Q: The target is a DUF503 domain-containing protein from Calditerrivibrio nitroreducens: MLIGSLLLKMNIPAARTLKDKRSVINSLKAKLRNKFNVSVAEVGDKDFWQSAEIAIVVVGDESALIDSQLQEVIKFVENTRDAFIVDIQQEIF

The starting nanobody, numbered sequentially, is: EVQLQASGGGLVQAGGSLRLSCAASRSISSFLSLGWYRQAPGKQRELVASIKKSGQTQYPDSVKGRFAISRDNAENTVYLQMNSLKPEDTAVYYCNTLSATEGKFWGQGTQVTVSS

Here is the predicted structure of the unmutated complex.
Amino acid sequence: MLIGSLLLKMNIPAARTLKDKRSVINSLKAKLRNKFNVSVAEVGDKDFWQSAEIAIVVVGDESALIDSQLQEVIKFVENTRDAFIVDIQQEIF
Amino acid sequence: EVQLQASGGGLVQAGGSLRLSCAASRSISSFLSLGWYRQAPGKQRELVASIKKSGQTQYPDSVKGRFAISRDNAENTVYLQMNSLKPEDTAVYYCNTLSATEGKFWGQGTQVTVSS
């Protein structure tokens, strides 16, 4: 059993309230759950209007497949308008 | 791995302009984003500008309208145009790249000093 994890630090520069940020983040989480077989949660910067940390987790039995899934997740998030990935930490264990 | 070399810093009077350059040791066209950060003494490193692969840019309110990030993929170079400089812009400026597969890479800093 292998676990793939992905921690994305994100900026949402157009957000002017915490509600604006949460709308963007909640929409992104829903899209990720719909498109990928992943667990996703906001795990940091919850009280910041323009910043969020998002954790994504996937389970599998081949590291190459997990790597491919995490890369597709990153590409999907990167295509989100007005949300910027500023850091990526990923690990398979 | 990529090596990044930032240059173009210096001493400038308030209201002046500087253009920073960051030369990369390999192609920059595939990175998710390219960015500039700064760190003043005793402060945390902060984002100043970034540009996505798509060309979309972001700036914190403190520099928006005064700073512009750009890139030249043919020259493997990212730039920061800094206009209307203020003493509070004084800092060491660092460029970085973000790779989807390899994470962040940082350049050596270049000092920018804005006198009043």

A: All structures and outcomes here are computed from models of the interface, not measured.

Q: What does the binder's Gln56→Glu do in CDR2?

A: It scores above the start and becomes the working design. Gln56 hydrogen-bonds to the target's Asp82 and rests against Phe84. Glutamate keeps the Phe84 contact and bonds to Asp82's backbone. It also brings two negative charges together, so the contacts don't clearly explain the gain.

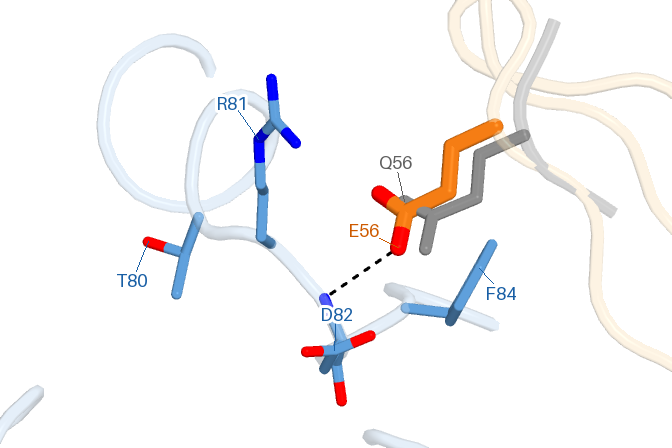
Gln56→Glu near the target's Asp82 and Phe84, with the old side chain gray, the new orange and target residues blue. Here and below, any dashes link polar atoms that lie close in one sampled model; some don't hold up in repeat predictions, and the text doesn't count them.

Q: What about Lys52→Tyr in CDR2 with Ala100→Tyr in CDR3?

A: That candidate is inferior by the score. Lys52 hydrogen-bonds to the backbone of the target's Glu78, Thr80 and Ala83, where a helix runs into a loop. Tyrosine trades these for a backbone bond at Ile85. Tyr100 reaches the target's Ile74 and Glu78, while the binder's Leu32 loses both. Either change could be responsible.

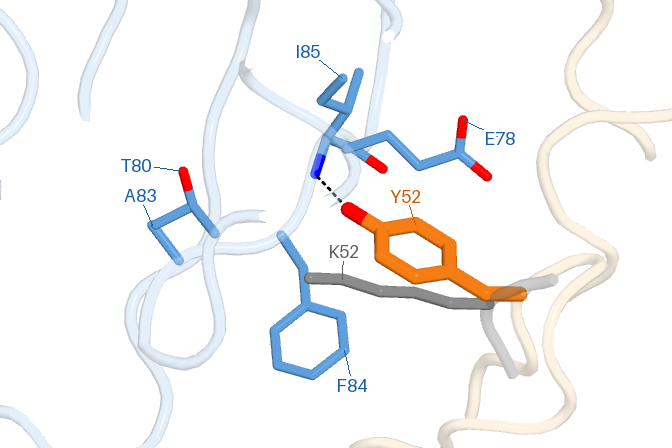
Lys52→Tyr beside the target's Glu78, Thr80, Ala83 and Ile85.

Q: And Ser33→Asp, Glu56→Ser and Thr101→Asp?

A: The candidate scores far below the working design, and the prediction cannot place it reliably. Ser33 and Thr101 only graze the target beforehand. Adding acids to a binder facing an acidic patch may hurt, as may shortening Glu56, but neither is isolated.

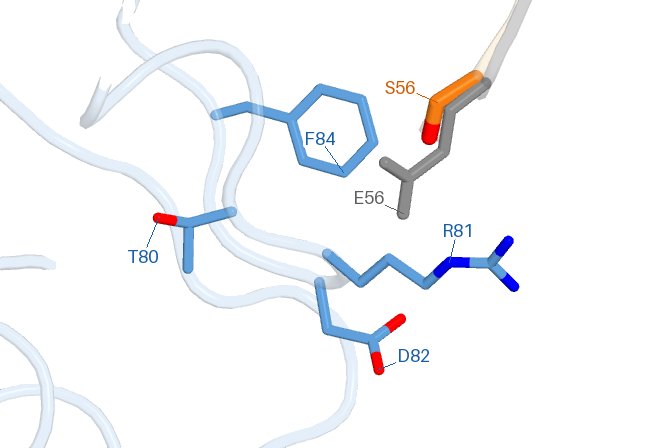
Glu56→Ser, overlaid on the earlier design's pose, near the target's Asp82 and Phe84.

Q: How do Glu56→Gly, Thr101→Ser and Lys104→Ser fare?

A: They are far inferior by the score. Glycine loses the bond to the target's Asp82 and most contact with Phe84. Ser104 gains a hydrogen bond to the target's Asp87, and position 101 stays peripheral. Losing the side chain at 56 is one plausible cause.

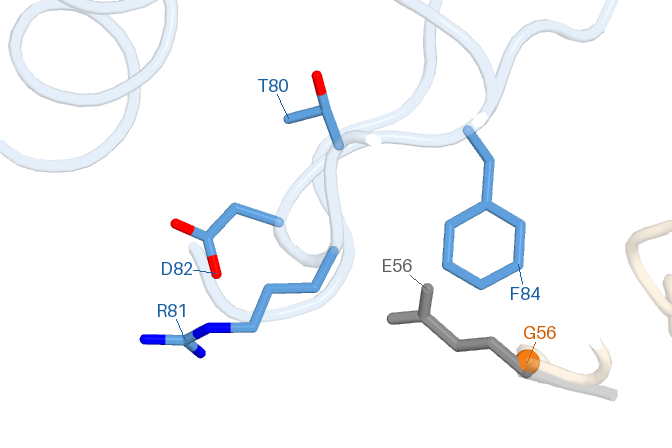
Glu56→Gly near the target's Asp82 and Phe84.

Q: What happens with Ser50→Asn and Lys104→Arg?

A: This pair lands far below the working design. Position 50 only brushes the target's Phe84 either way. Lys104 lies against the target's Asp87, whereas arginine shifts to Val86 and bonds to its backbone. These contacts don't explain so large a drop.

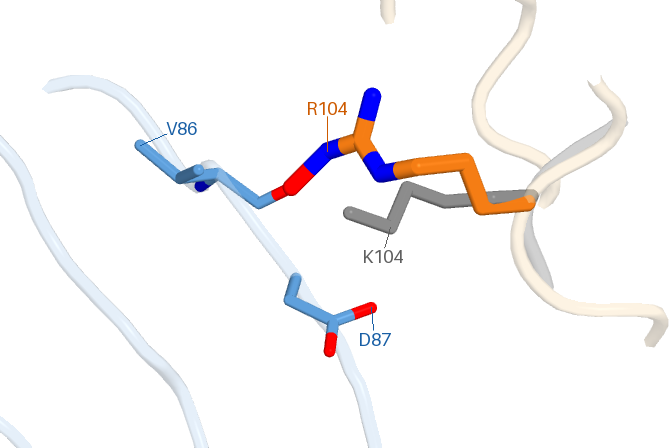
Lys104→Arg beside the target's Val86 and Asp87.

Q: What of Lys53→Ser, Glu56→Thr and Gln58→Asn, all in CDR2?

A: The result is far inferior by the score, with no dependable binding arrangement. Gln58 normally hydrogen-bonds to the target's Asn11 and covers Pro13 and Phe84, while Lys53 skims Glu78. All three replacements are shorter, so lost reach is a possible reason.

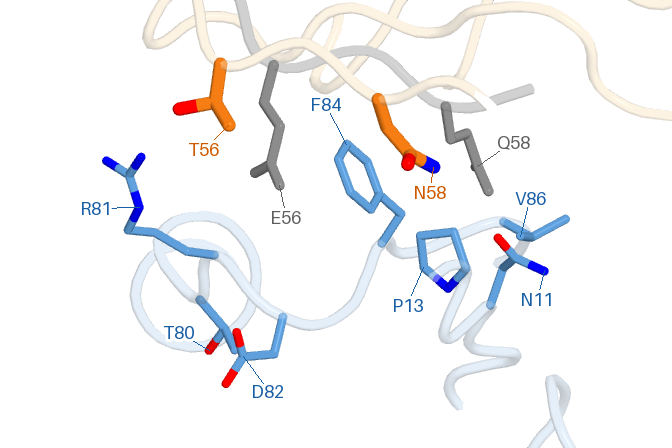
Gln58→Asn and Glu56→Thr near the target's Asn11, Pro13, Asp82 and Phe84.

Q: Does Leu32→Phe in CDR1 make a difference?

A: It scores below the working design. Both side chains sit against the target's helix at Ile74 and Glu78, so the ring adds no partner. The binder's Ala100 also loses its backbone bond to the target's Gln90, perhaps because extra bulk shifts the fit.

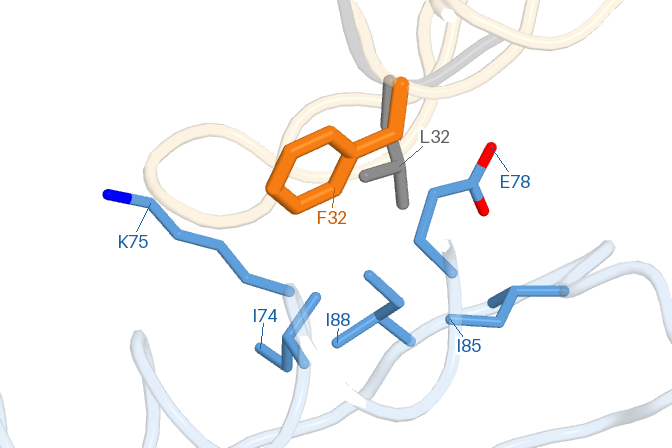
Leu32→Phe against the target's Ile74 and Glu78.

Q: And Leu32→Gln?

A: Glutamine scores far below leucine. It keeps the target's Ile74 but loses Glu78, and the bond to Gln90 goes again. Together, the two replacements suggest that this spot suits a medium-sized hydrophobic side chain.

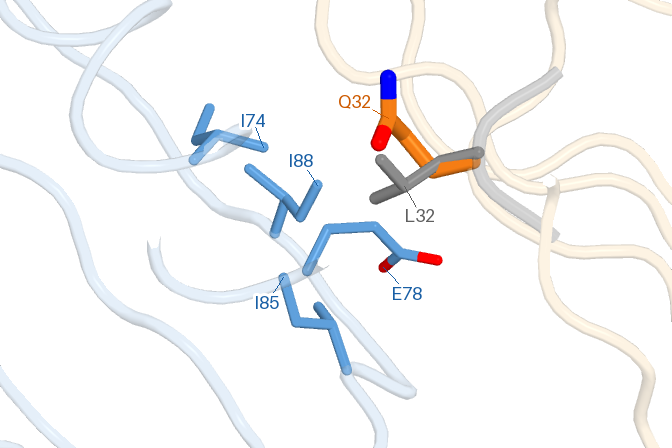
Leu32→Gln near the target's Ile74 and Glu78.

Q: What about Leu98→Met and Ser99→Asn in CDR3?

A: By the score, the pair is far inferior. Leu98 lies along the target's strand at Ile85, Val86 and Ile88. Methionine keeps these and adds Asp87, while position 99 remains marginal. The contacts offer no explanation, though flexible methionine may fit less snugly.

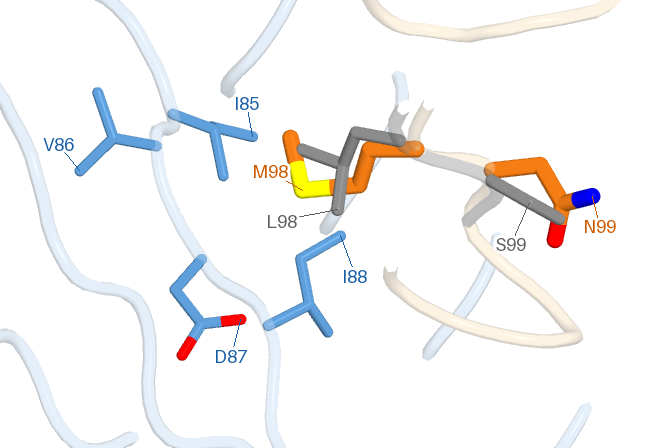
Leu98→Met and Ser99→Asn along the target's Ile85 to Ile88.

Q: How does Gln58→His do?

A: It falls far below the working design. Histidine retains the target's Pro13 and Phe84 but loses the hydrogen bond to Asn11, and the binder's Ala100 loses its bond to Gln90. A rigid, polar ring may suit this largely nonpolar patch poorly.

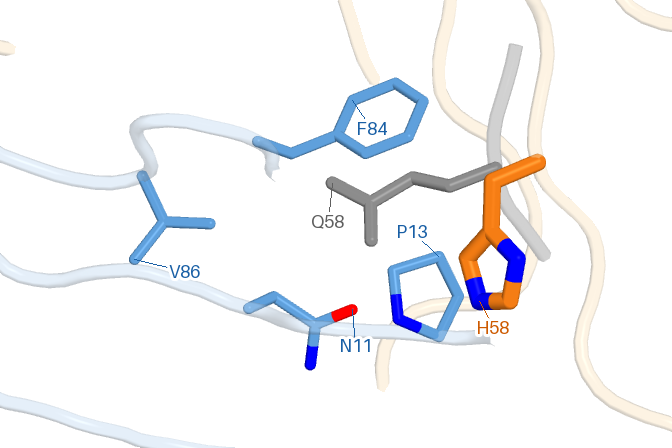
Gln58→His near the target's Asn11, Pro13 and Phe84.

Q: And Ala100→Val?

A: Valine is inferior by the score. It keeps the backbone bond to the target's Gln90 and adds contact with Gln71 and Ile74. More contact doesn't help here, possibly because space beside the helix is limited.

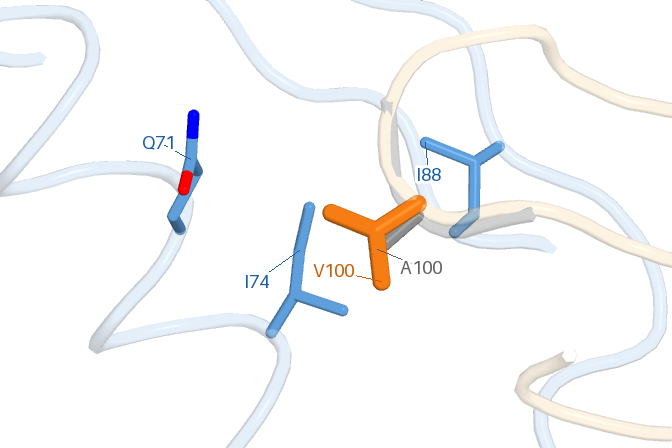
Ala100→Val beside the target's Gln71 and Ile74.

Q: What comes of Ser33→Asn in CDR1 with Lys104→Leu in CDR3?

A: The pair scores above the working design, and both changes are carried forward. Ser33 grazes the target's Ile85, while asparagine also brushes Phe84 and Val86. Leu104 rests on the target's Asp87, as lysine does, and the binder's Leu98 regains contact there. Coverage of the strand may improve, but neither change can be credited alone.

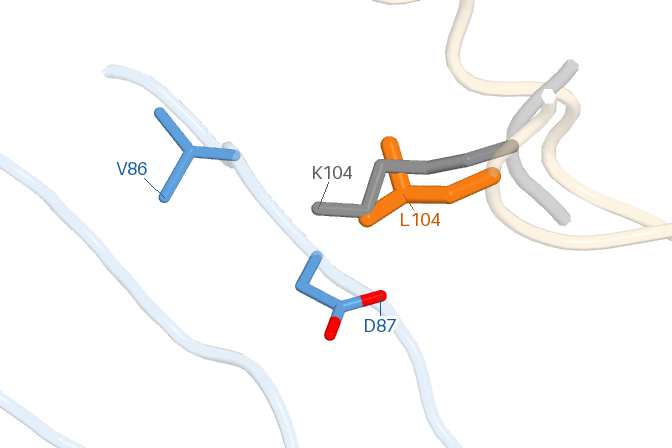
Lys104→Leu beside the target's Val86 and Asp87.

Q: What does Gln58→Met do?

A: It scores below the new working design. Methionine touches the target's Asn11, Pro13 and Phe84, but gives up the Asn11 hydrogen bond without reaching new partners, which may be the cost. Elsewhere, the binder's Asn33 gains a bond to Ile85's backbone, and Leu98 loses Val86.

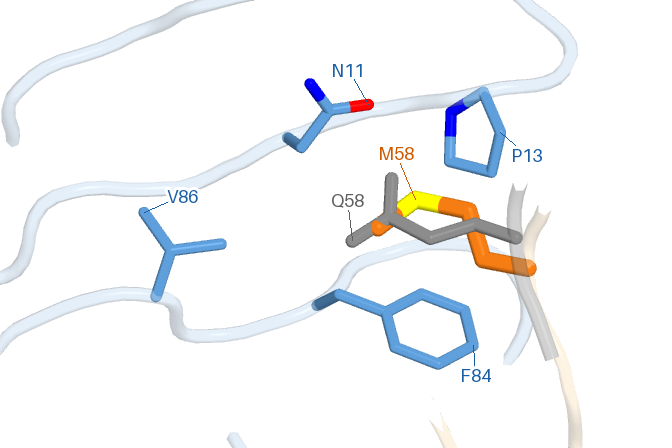
Gln58→Met near the target's Asn11, Pro13 and Phe84.

Q: And Ser54→Thr with Leu98→Phe?

A: That candidate is far inferior by the score, and its position on the target is uncertain. Ser54 is peripheral, whereas Leu98 spans the target's Ile85 to Ile88. A ring might crowd that strand, though the changes aren't separated.

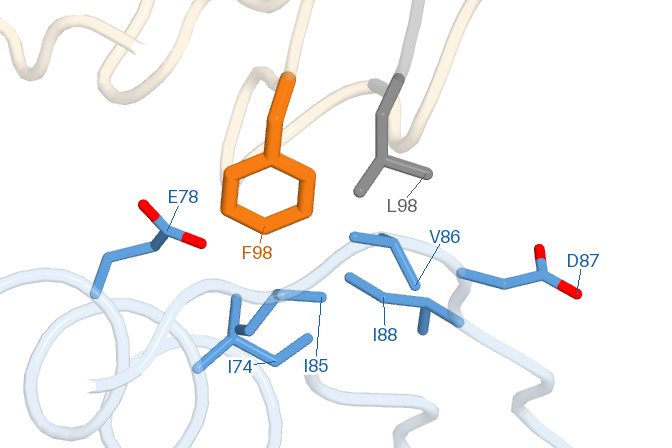
Leu98→Phe near the target's Ile85 to Ile88.

Q: What about Ala100→Ser?

A: It scores about level, so alanine stays. Ala100's backbone now bonds to the target's Gln71. Serine keeps that, adds bonds to Gln71 and Gln90, and touches Ile74. A small polar group seems tolerated, but its bonds may merely replace bonds to water.

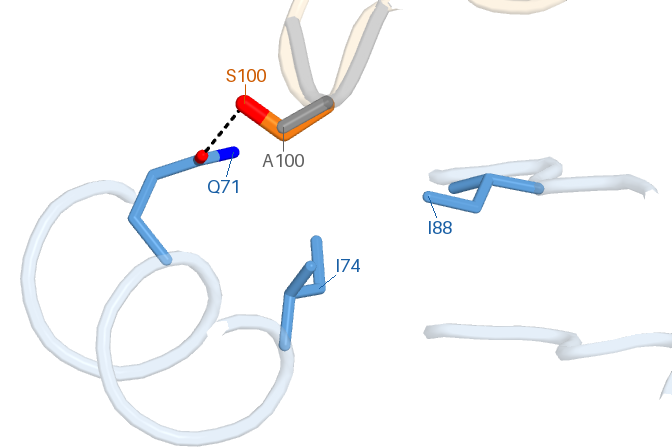
Ala100→Ser beside the target's Gln71 and Ile74.

Q: Suppose Ala100→Ser comes with Ser30→Gly and Thr101→Ser?

A: The combination scores below the working design. Ser100 bonds to the target's Gln71 through its side chain, but the backbone bond disappears. Position 30 has no lasting contact, and 101 very little. Since Ser100 alone is neutral, the added changes are implicated, perhaps through looser loops.

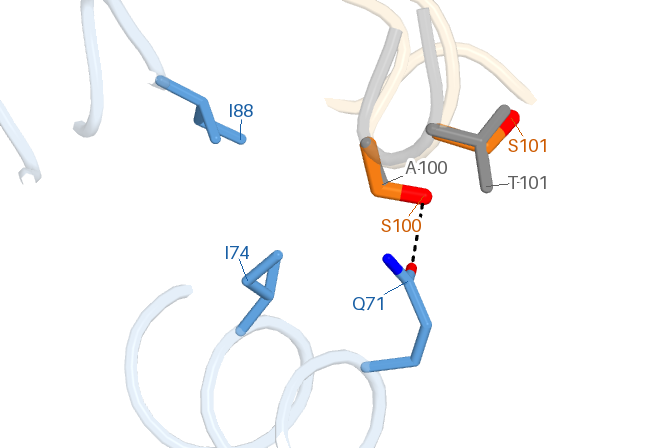
Ala100→Ser and Thr101→Ser near the target's Gln71 and Ile74.

Q: How do Lys52→Arg and Lys53→Thr fare?

A: They are far inferior by the score. Arginine keeps lysine's backbone bonds and adds a salt bridge to the target's Glu78, while Thr53 loses touch with that residue. The binder's Glu56 and Ala100 lose their bonds to the target's Asp82 and Gln71, suggesting a disturbed fit.

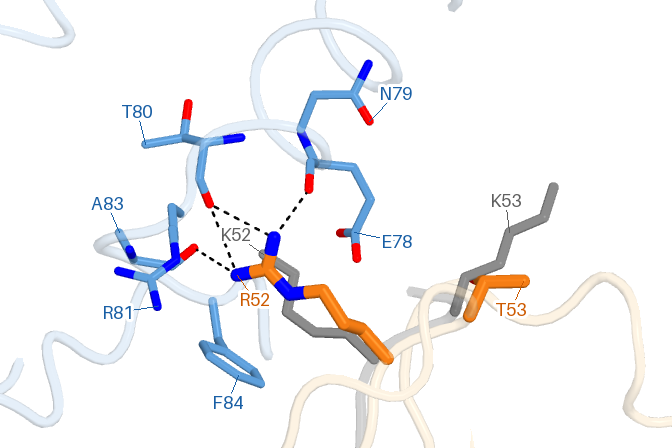
Lys52→Arg and Lys53→Thr near the target's Glu78, Thr80 and Ala83.

Q: And Gln58→Asn with Thr101→Ser?

A: This scores far below the working design. Asparagine retains the target's Pro13 and Phe84 but loses the Asn11 bond, plausibly because it is shorter, and gains nothing in return. Position 101 still only grazes the target's Gln71, though it may share the blame.

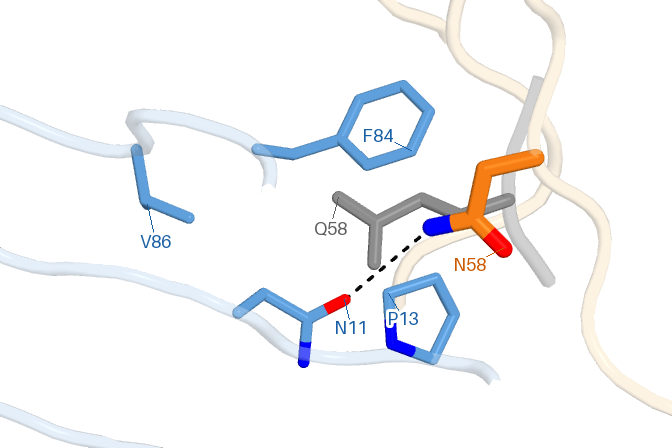
Gln58→Asn near the target's Asn11, Pro13 and Phe84.

Q: What about Leu34→Gln, Thr57→Tyr and Gln58→Leu?

A: This candidate is superior by the score, and all three changes are kept. Leu58 also gives up the target's Asn11, but covers Asp82 and Ala83 as well as Pro13 and Phe84. Neither Gln34 nor Tyr57 holds a steady contact. The binder's Asn33 gains bonds to the target's Glu78 and Ile85, and framework Leu47 reaches Pro13, although Glu56 loses Phe84 and Leu98 loses Val86. Broader nonpolar coverage may compensate for the lost bond, but leucine's share isn't isolated.

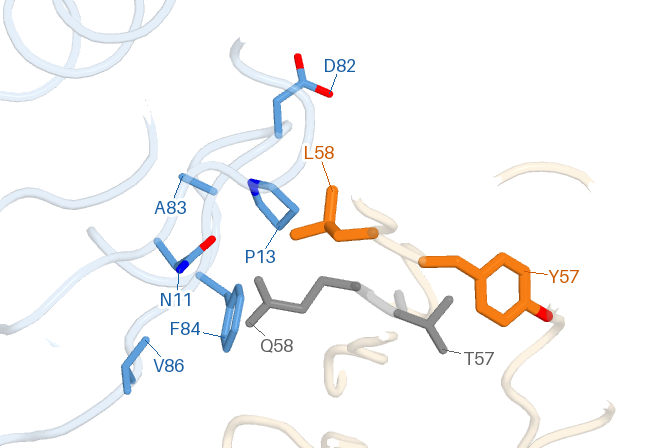
Gln58→Leu and Thr57→Tyr near the target's Pro13, Asp82, Ala83 and Phe84.

Q: Which design is best overall?

A: That last one, which scores far above the start and has a confidently predicted interface. It carries Ser33→Asn, Leu34→Gln, Gln56→Glu, Thr57→Tyr, Gln58→Leu and Lys104→Leu: EVQLQASGGGLVQAGGSLRLSCAASRSISSFLNQGWYRQAPGKQRELVASIKKSGEYLYPDSVKGRFAISRDNAENTVYLQMNSLKPEDTAVYYCNTLSATEGLFWGQGTQVTVSS

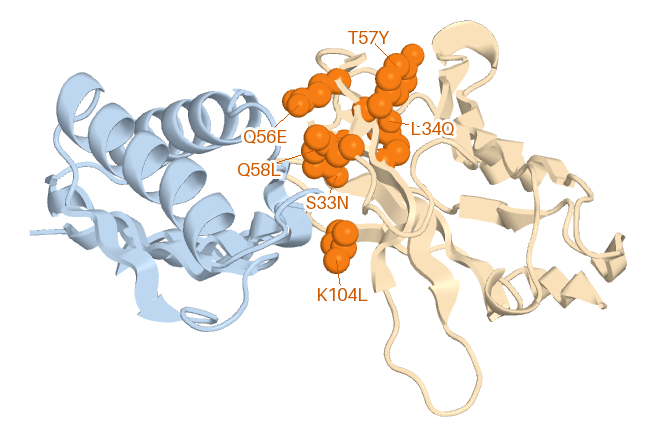
The whole final complex, with the target pale blue, the binder pale orange and side chains differing from the start as orange spheres.

Q: What does this target want from a binder?

A: The predictions favor leucines on its nonpolar surfaces: the binder's Leu32 against the target's Ile74 and Glu78, Leu47 and Leu58 around Pro13 and Phe84, and Leu98 and Leu104 along the strand from Ile85 to Ile88.

They also favor well-placed polar groups. The binder's Lys52 bonds to the target's backbone at Glu78, Thr80 and Ala83, Glu56 to the backbone of Asp82, and Asn33 to Glu78 and Ile85. Framework Asp61 forms a salt bridge with the target's Arg16. Binder position 100 does best small, as alanine or serine.

They disfavor phenylalanine or glutamine at 32, histidine or methionine at 58, and valine at 100. Candidates that replace Lys52, Leu98 or Thr101, or shorten Glu56, also score lower, though always with other changes present. An extra contact or salt bridge does not by itself promise stronger predicted binding.